Substitutions in an antibody Fv modelled against 7-carboxy-7-deazaguanine synthase

The starting design is an antibody Fv set against a largely helical face of 7-carboxy-7-deazaguanine synthase from Nitrososphaerota. All structures and binding effects here are computed, not measured.

Target: MAKYVQSLKIPTYLESACFDSNKFKYVLPFIDFVKIELKTVDSDFVDSKHYPNLIENALDCLRHSITSKKITYIKIVVSSKTKEEPFKKLLSAIFKVASKEDLAGFIIQPTYGISEPSLENLLNLYDIVYPYYKNVRIIPQLQKLMGAR

Starting design: VH: EVQLVESGAEVKKPGASVKVSCKASGYTFTDYYMHWVRQAPGQRLEWMGWISGYYRLTKYSQKFQDRVTITRDTSASTAYMELSSLRSEDTAIYYCAREIDFYDSSSGSFVNYALEYWGQGTLVTVSS VL: QSALTQPASVSGSPGQSITISCTGTSSDVGKLKDVSWFQQHPGKAPKLMLYDVSNRPSGVSSRFSGSKSGNTASLTISGLQAEDEADYYCSSQGGRTELVFGGGTKLTVL

Modelled complex:
């Protein structure tokens, strides 16, 4: 549930779940590329008691990244437990905060090792996004790609 | 059947506040965004803000953000709009409006700001 | 804040087709995101006629159609009828993801 913000020194890149939006705002001036990580309420990694604050903080960071004119990506981490309706509701909240033209891309990332979603699950979620926002990709974690034969 | 029933007309003095209610029925209240829109006599529609049904999010028009508060009571399926520091130019009909399902199955895409169902309107008159 | 411009009035005869325009300025609404059209008869709440430029809600006549080109959206009403006489408003998503309405167009059926 709560994850600490980690600033990655890859010349101007930040990936954040945005647990602390004030800390995010402090480092944002030094960043060119931002990836906002979001999870649905039914994710294995989300404490339902703290989920509303997590989403509010992440959406606040998204808003600041957009208004600061940063190159901004959305990443949604999905599992075998990710359901369509919570996924659609999260997309609604994202696109209430950012227009399609504000985003550089949209990433659906399956979990690796635990509660991995099926290809059918991933394609169903992809098909929810694609009609509205064409620049959507399913990108597995590097560990899964290196482990596949 | 979806219905939005607003509270009755109000007469207020300048400087007072007004709180208009919008009781919803015929759908799952928390699944939709509720908007507030006003219309002064002979004037255009003005958007005031929305409240999220599912998340604890609000968005206010920049024009009204210092004076408007939008809230909801999910157990009563009711949204509220409170406007403070009333002036004579706040005399208007205040509407609640429910947004369409965000994922529009008929088009196979997401749709924002399609205000499908409207309350009957609440006249607020501000007079000295 | 007149970011969406509509003609003040249009008129037509029964059976004709008419078009109402909605033009966004270049700053906030120039792309015309999420365009809707509303019909409002006197003393009534607005009614959604079109959303997402051209989609009709259930129960709206196929005589109502919509299109967009550049920074201008259009509502076309074919086969005009007396009941079409009303005020018509367009809306679009503006800057900071706010909803913006046009000034309205009074349609008169002669």
């Amino acid at each position: 549930m709560a994850k600490y913000v980690q600033s990655l020194k890859i010349p101007t890149y930040l990936e954040s779940a945005c647990f602390d939006s004030n800390k995010f705002k402090y480092v944002l001036p030094f960043i060119d590329f931002v990836k906002i990580e979001l999870k649905t309420v039914d994710s294995d990694f989300v404490d339902s008691k703290h989920y509303p604050n997590l989403i509010e903080n992440a959406l606040d960071c998204l808003r600041h990244s957009i208004t600061s004119k940063k190159i901004t990506y959305i990443k949604i981490v999905v599992s075998s437990k990710t359901k369509e309706e919570p996924f659609k509701k999260l997309l609604s909240a994202i696109f209430k905060v950012a227009s399609k033209e504000d985003l550089a891309g949209f990433i659906i990332q399956p979990t690796y090792g635990i509660s991995e979603p099926s290809l059918e699950n991933l394609l169903n979620l992809y098909d929810i996004v694609y009609p509205y926002y064409k620049n959507v990709r399913i990108i597995p974690q590097l560990q899964k790609l290196m482990g596949a034969r | 059947e979806v219905q939005l029933v607003e509270s009755g007309a109000e007469v207020k003095k300048p400087g007072a506040s007004v709180k208009v209610s919008c009781k919803a029925s015929g759908y799952t209240f928390t699944d939709y965004y509720m908007h507030w829109v006003r219309q002064a006599p002979g004037q255009r529609l003005e958007w005031m803000g929305w409240i999220s049904g599912y998340y604890r999010l609000t968005k206010y028009s920049q024009k009204f953000q210092d004076r408007v508060t939008i809230t909801r009571d999910t157990s009563a399926s009711t949204a509220y709009m409170e406007l403070s520091s009333l002036r004579s130019e706040d005399t208007a009909i205040y509407y609640c409006a429910r947004e369409i399902d965000f994922y529009d199955s008929s088009s196979g895409s997401f749709v924002n700001y399609a205000l499908e169902y409207w309350g009957q309107g609440t006249l607020v008159t501000v007079s000295s | 804040q007149s970011a969406l411009t509509q003609p003040a009035s249009v008129s037509g005869s029964p059976g004709q087709s008419i078009t109402i325009s909605c033009t966004g300025t270049s700053s906030d609404v120039g792309k015309l995101k999420d365009v809707s059209w509303f019909q409002q008869h006197p003393g009534k709440a607005p009614k959604l006629m079109l959303y997402d430029v051209s989609n009709r809600p259930s129960g709206v006549s196929s005589r109502f159609s919509g299109s967009k080109s550049g920074n201008t959206a259009s509502l076309t009403i074919s086969g005009l009828q007396a009941e079409d006489e009303a005020d018509y408003y367009c809306s679009s998503q503006g800057g900071r993801t706010e909803l913006v309405f046009g000034g309205g167009t009074k349609l008169t059926v002669l």

Numbering is sequential along each chain. Heavy-chain Tyr33, Trp50, Glu99 and Asn112 and light-chain Thr97 surround target Lys96, while heavy-chain Asp31 pairs with target Lys89. In CDR-H2, Tyr55 and Leu57 cover target Ile55, Leu59 and Ala93. In CDR-H3, Phe102, Tyr103 and Phe110 lie across a patch that includes target Leu91, Phe95, Ile128 and Tyr132. Each round modifies the template, the best design so far.

Round 1. With heavy-chain Asn112Asp, the predicted hold on the target is essentially unchanged. A hydrogen bond to target Lys96 becomes a salt bridge, while heavy-chain Phe110 leaves target Leu91. Because heavy-chain Glu99 already pairs with this lysine, another carboxylate may add little.

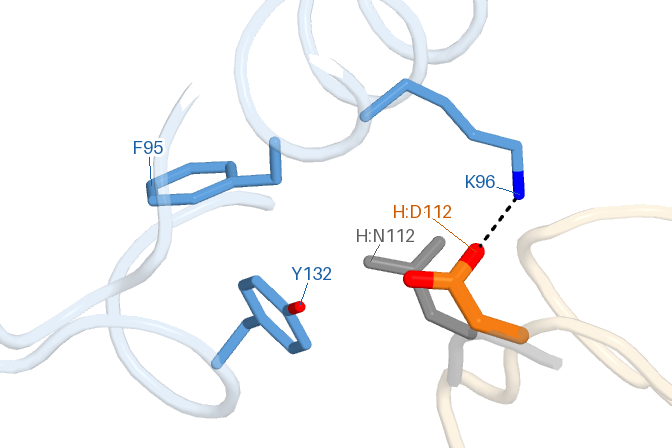
Heavy-chain Asn112Asp (old side chain gray, new orange) with target Phe95, Lys96 and Tyr132 (blue). Throughout, dashed lines are the polar contacts of just the one model drawn; only those that persist from model to model count as bonds in the text.

Round 2. The outcome of heavy-chain Arg56Gln/Glu99Ile is a large loss of predicted binding, with no reliable pose. Arg56 only grazes target Asn53 and Glu56, whereas Glu99 forms a salt bridge with target Lys96. Removing that bridge is the likelier cause, though the substitutions are not separated.

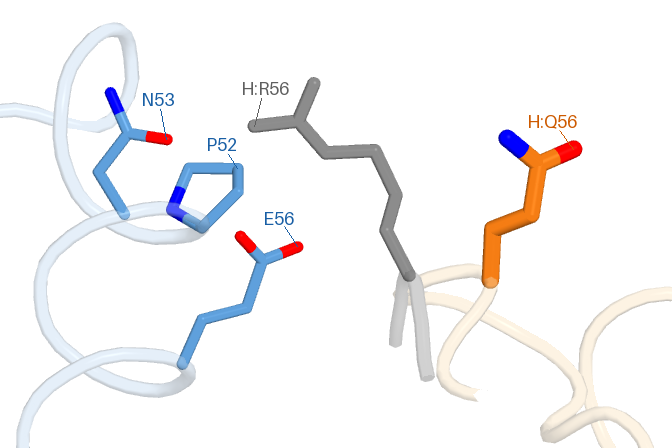
Heavy-chain Arg56Gln, overlaid on the template's pose, with target Pro52, Asn53 and Glu56.

Round 3. Heavy-chain Gly108Gln/Ser109Asn likely makes the Fv neither tighter nor looser. The original residues brush target Pro131 and Tyr132; afterwards Gln108 has no stable contact and Asn109 just reaches Pro131. This edge appears to tolerate modest polar side chains without benefiting.

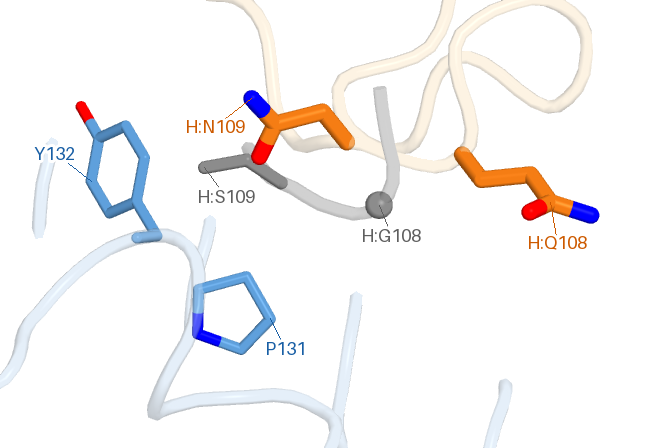
Heavy-chain Gly108Gln/Ser109Asn with target Pro131 and Tyr132.

Round 4. For heavy-chain Tyr33His, computed affinity falls. Histidine still lies against target Lys96 and adds a hydrogen bond to target Ser92, but its smaller, more polar ring may cover the lysine's hydrocarbon stem less well.

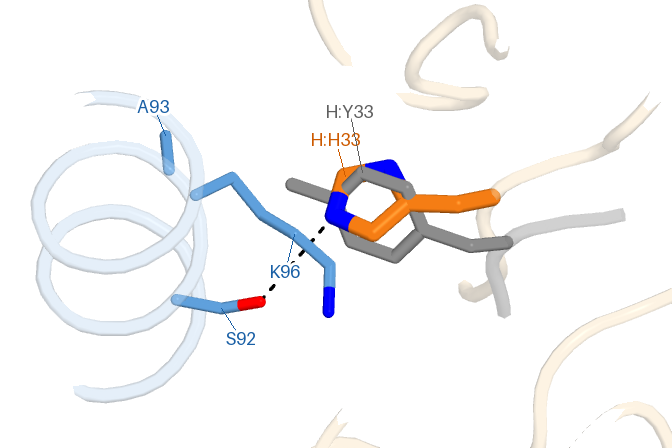
Heavy-chain Tyr33His with target Ser92, Ala93 and Lys96.

Round 5. The heavy-chain Leu57Met variant is expected to keep the template's affinity. Methionine retains contact with target Leu59 and also reaches Ala93, suggesting that either aliphatic side chain suits this nonpolar spot.

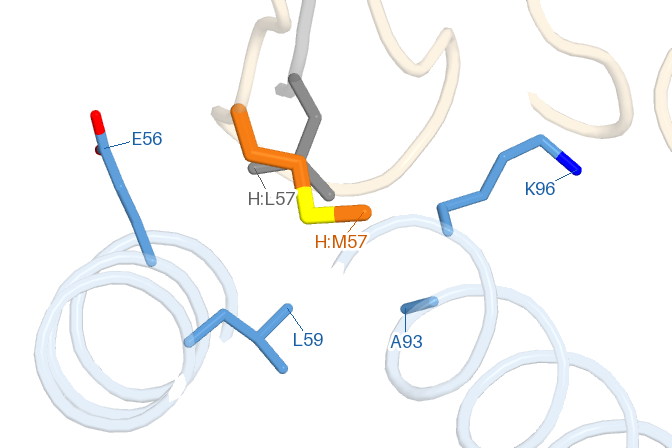
Heavy-chain Leu57Met with target Leu59 and Ala93.

Round 6. With heavy-chain Phe102Trp, the modelled hold stays about the same. The larger ring keeps target Leu91, Ser92 and Phe95 and adds Tyr132, but heavy-chain Phe110 loses Leu91, so the changes may cancel. The starting design remains the template.

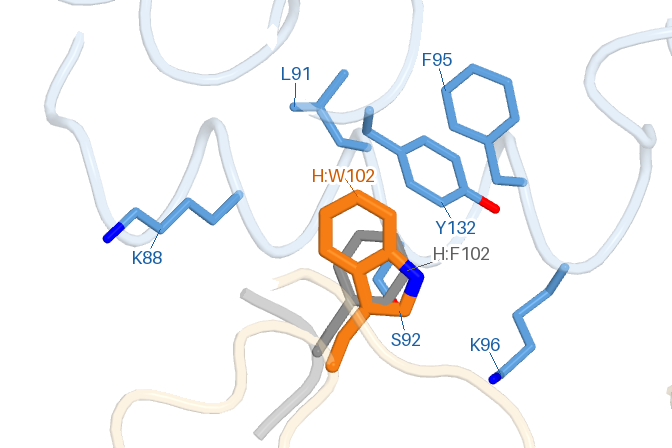
Heavy-chain Phe102Trp with target Leu91, Ser92, Phe95 and Tyr132.

Round 7. The outcome of heavy-chain Asn112Leu is a gain in predicted binding. Leucine gives up the hydrogen bond to target Lys96 and rests against target Phe95. Given the neutral result with aspartate, covering this aromatic ring seems more useful than another polar link to the lysine. The variant becomes the template.

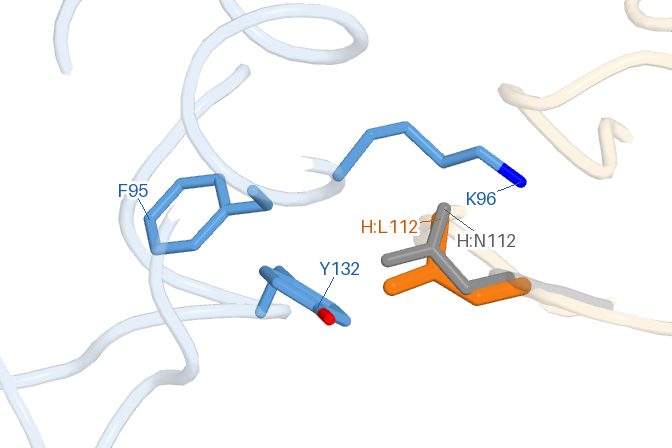
Heavy-chain Asn112Leu with target Phe95, Lys96 and Tyr132.

Round 8. Heavy-chain Tyr33Phe/Leu57Trp likely makes a much looser binder, and its pose is uncertain. In the current template, Tyr33 hydrogen-bonds to target Ser92 and the Ala93 backbone, while Leu57 meets target Leu59 and Val97. Phenylalanine lacks the hydroxyl, and tryptophan may be too bulky where leucine and methionine fit; either could be responsible.

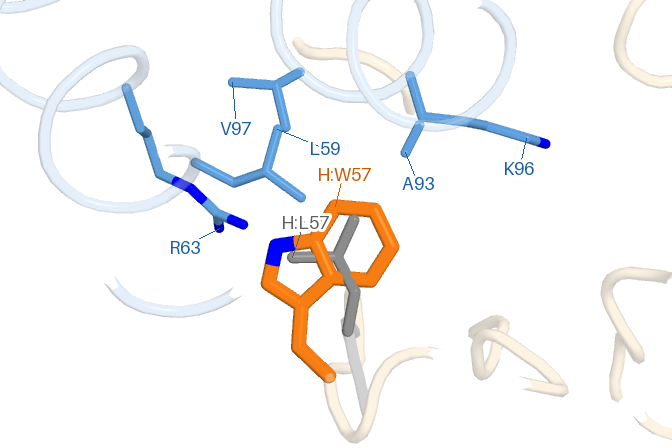
Heavy-chain Leu57Trp with target Leu59, Ala93 and Val97.

Round 9. For heavy-chain Tyr33Arg/Tyr54Trp, computed affinity drops sharply, again without a dependable pose. Arginine would replace the ring beside target Lys96 with a like charge, and tryptophan enlarges the ring lying against target Lys89. Their separate effects are unknown.

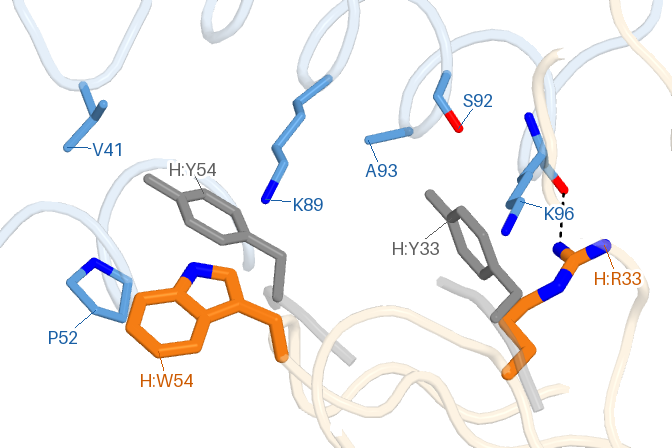
Heavy-chain Tyr33Arg/Tyr54Trp with target Lys89, Ser92, Ala93 and Lys96.

Round 10. The heavy-chain Arg56Ile variant is expected to gain affinity. Arginine only skims target Glu56, whereas isoleucine sits against both Pro52 and Glu56. Neighbouring heavy-chain Tyr55 and Leu57 pick up target Leu90 and Ala93, respectively, suggesting that a compact nonpolar residue seats CDR-H2 more closely. This variant is the new template.

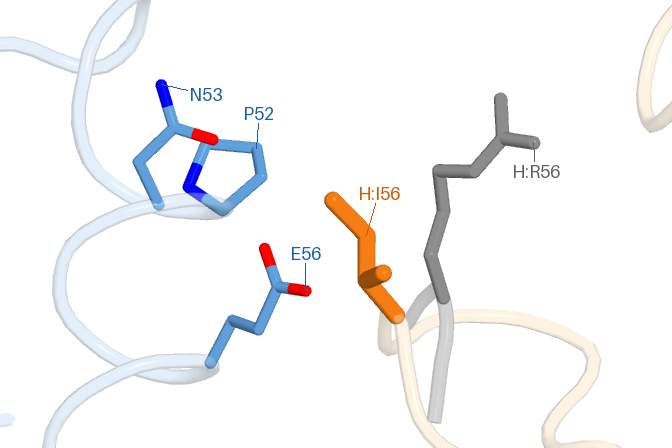
Heavy-chain Arg56Ile with target Pro52, Asn53 and Glu56.

Round 11. With heavy-chain Ser105Asp, the predicted hold loosens. Neither residue has a persistent target contact, yet heavy-chain Tyr33 loses its hydrogen bonds and Tyr55 leaves target Leu90. The effect appears indirect, perhaps through the shape of CDR-H3.

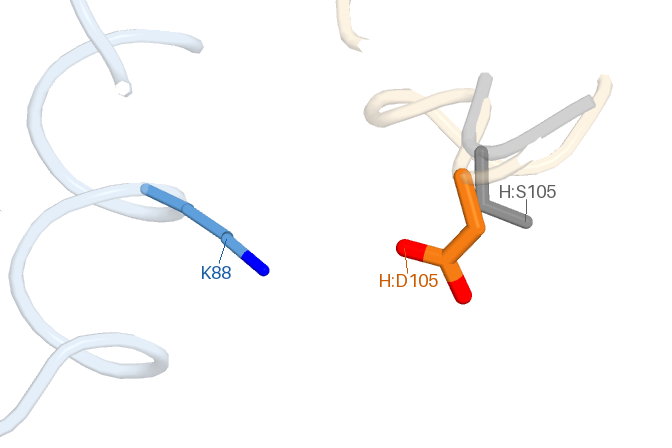
Heavy-chain Ser105Asp with target Lys88.

Round 12. The outcome of heavy-chain Tyr32His/light-chain Arg96Asn is a gain in modelled binding. Neither position touches the target consistently, before or after. Elsewhere, heavy-chain Phe102 gains target Lys88 and Lys89, and Phe110 gains target Ser92. The loops may settle differently, or less positive charge may suit this lysine-rich face, but neither substitution can be credited alone. Both enter the template.

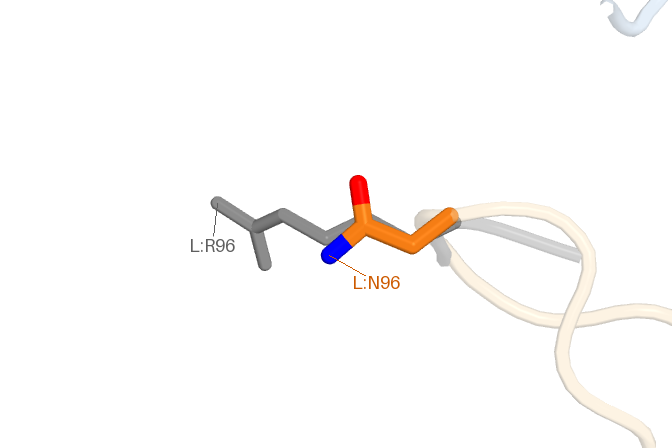
Light-chain Arg96Asn, with no target residue near enough to show.

Round 13. Heavy-chain Ser109Trp likely makes a looser binder. Tryptophan contacts target Pro131, as serine does in this template, while heavy-chain Phe102 loses target Lys89. Unlike the smaller asparagine tried earlier, the bulky ring may displace the loop.

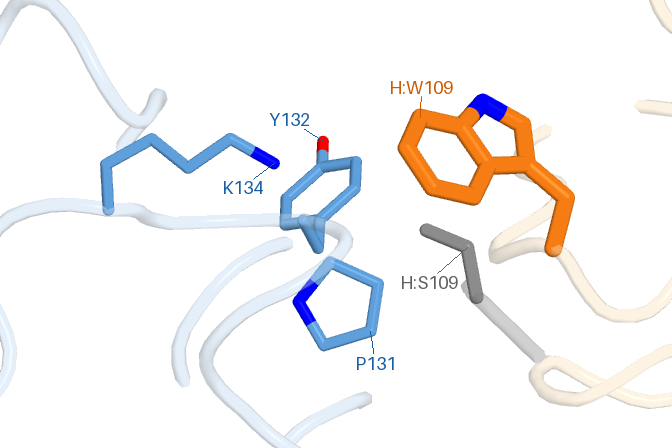
Heavy-chain Ser109Trp with target Pro131, Tyr132 and Lys134.

Round 14. For heavy-chain Glu99Leu, computed affinity falls steeply. The salt bridge to target Lys96 gives way to a glancing contact, heavy-chain Tyr33 loses its hydrogen bonds, and Tyr54 leaves target Lys89. New contacts, including those with target Tyr51, do not compensate. Consistent with round 2, the enclosed lysine appears to need its countercharge.

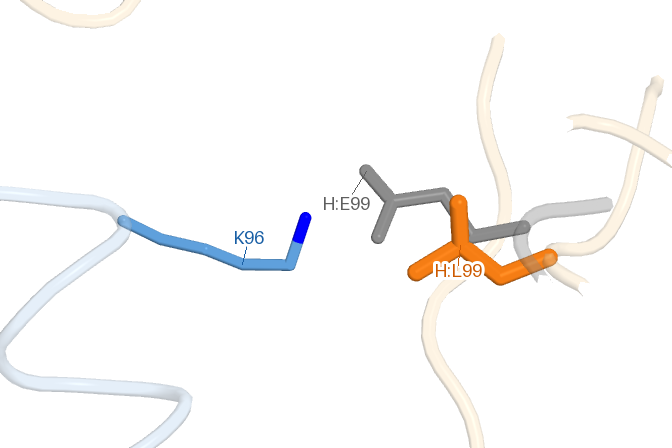
Heavy-chain Glu99Leu with target Lys96.

Round 15. The heavy-chain Tyr54Asp/Phe110Arg variant is expected to lose much of its affinity. Asp54 replaces ring packing against target Lys89 with a salt bridge. Arg110 keeps target Tyr132 and reaches Pro131, but abandons Lys88, Leu91, Ser92 and Ile128. Losing that broad aromatic contact is a plausible cause, although Asp54 may contribute.

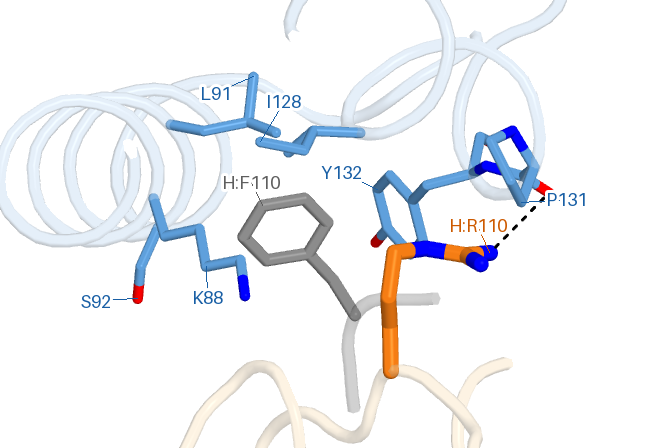
Heavy-chain Phe110Arg with target Lys88, Leu91, Ser92, Ile128, Pro131 and Tyr132.

Round 16. With heavy-chain Tyr103Ser, the predicted hold weakens. Tyrosine lies against target Lys88, whereas serine finds no lasting partner. Heavy-chain Tyr33 and Phe102 also lose interactions with target Ser92, and heavy-chain Asp31 approaches the like-charged target Glu85. The ring may therefore help position the whole Fv.

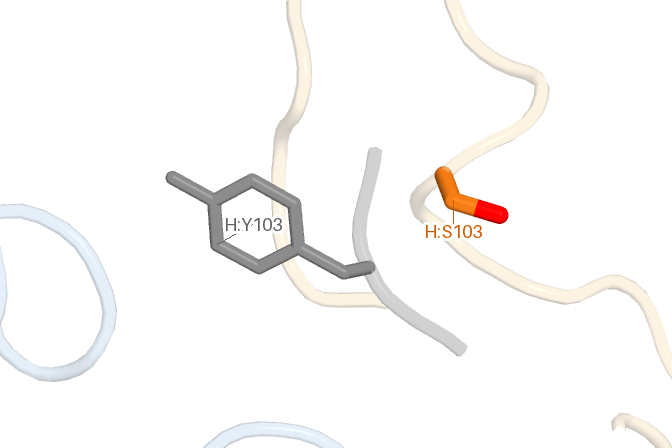
Heavy-chain Tyr103Ser, with the template overlaid on the new pose and no target residue near enough to show.

Round 17. The outcome of light-chain Lys33Asn is no real change in predicted binding. A salt bridge to target Glu101 disappears without replacement, suggesting that this pair, probably exposed to solvent, contributes little. The template is retained.

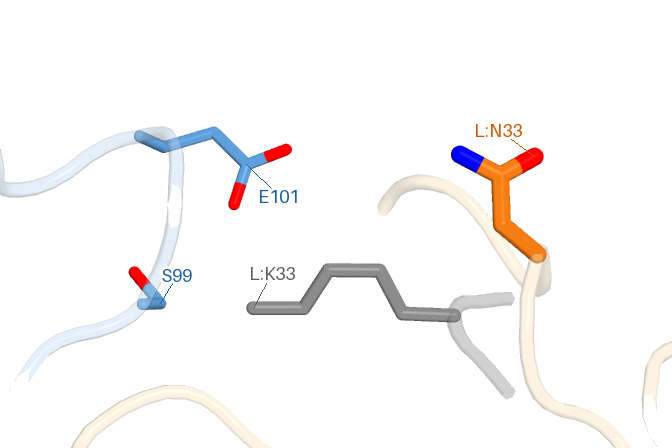
Light-chain Lys33Asn with target Ser99 and Glu101.

The best design is that of round 12, carrying heavy-chain Tyr32His/Arg56Ile/Asn112Leu and light-chain Arg96Asn. It is predicted to bind far better than the starting design, and its interface is modelled with confidence.

Final design: VH: EVQLVESGAEVKKPGASVKVSCKASGYTFTDHYMHWVRQAPGQRLEWMGWISGYYILTKYSQKFQDRVTITRDTSASTAYMELSSLRSEDTAIYYCAREIDFYDSSSGSFVLYALEYWGQGTLVTVSS VL: QSALTQPASVSGSPGQSITISCTGTSSDVGKLKDVSWFQQHPGKAPKLMLYDVSNRPSGVSSRFSGSKSGNTASLTISGLQAEDEADYYCSSQGGNTELVFGGGTKLTVL

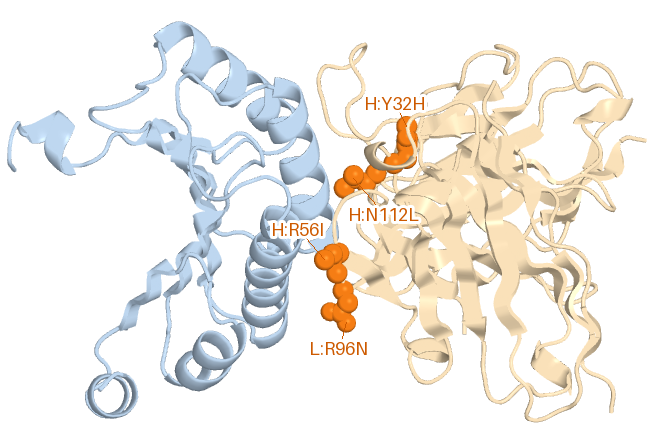
The final complex, with the target pale blue, the Fv pale orange and the substituted side chains as orange spheres.

The predictions favor a binder that surrounds target Lys96, with a carboxylate at heavy-chain position 99 and a tyrosine at 33 that also hydrogen-bonds to target Ser92 and Ala93. Around this centre they favor nonpolar packing: heavy-chain leucine 112 against target Phe95, isoleucine 56 against target Pro52, and leucine or methionine 57 against target Leu59. Aromatic rings at heavy-chain 102, 103 and 110 suit the surface running from target Lys88 to Tyr132. Heavy-chain His32 and light-chain Asn96 are supported only as a pair.

The predictions argue against making heavy-chain position 99 nonpolar, replacing Tyr33, shrinking Tyr103, or introducing tryptophan at 109 or aspartate at 105. Trading the rings at heavy-chain 54 and 110 together for charged residues is also disfavored. Apart from the Glu99 pairing, the salt bridges added or removed here show little sign of strengthening predicted binding.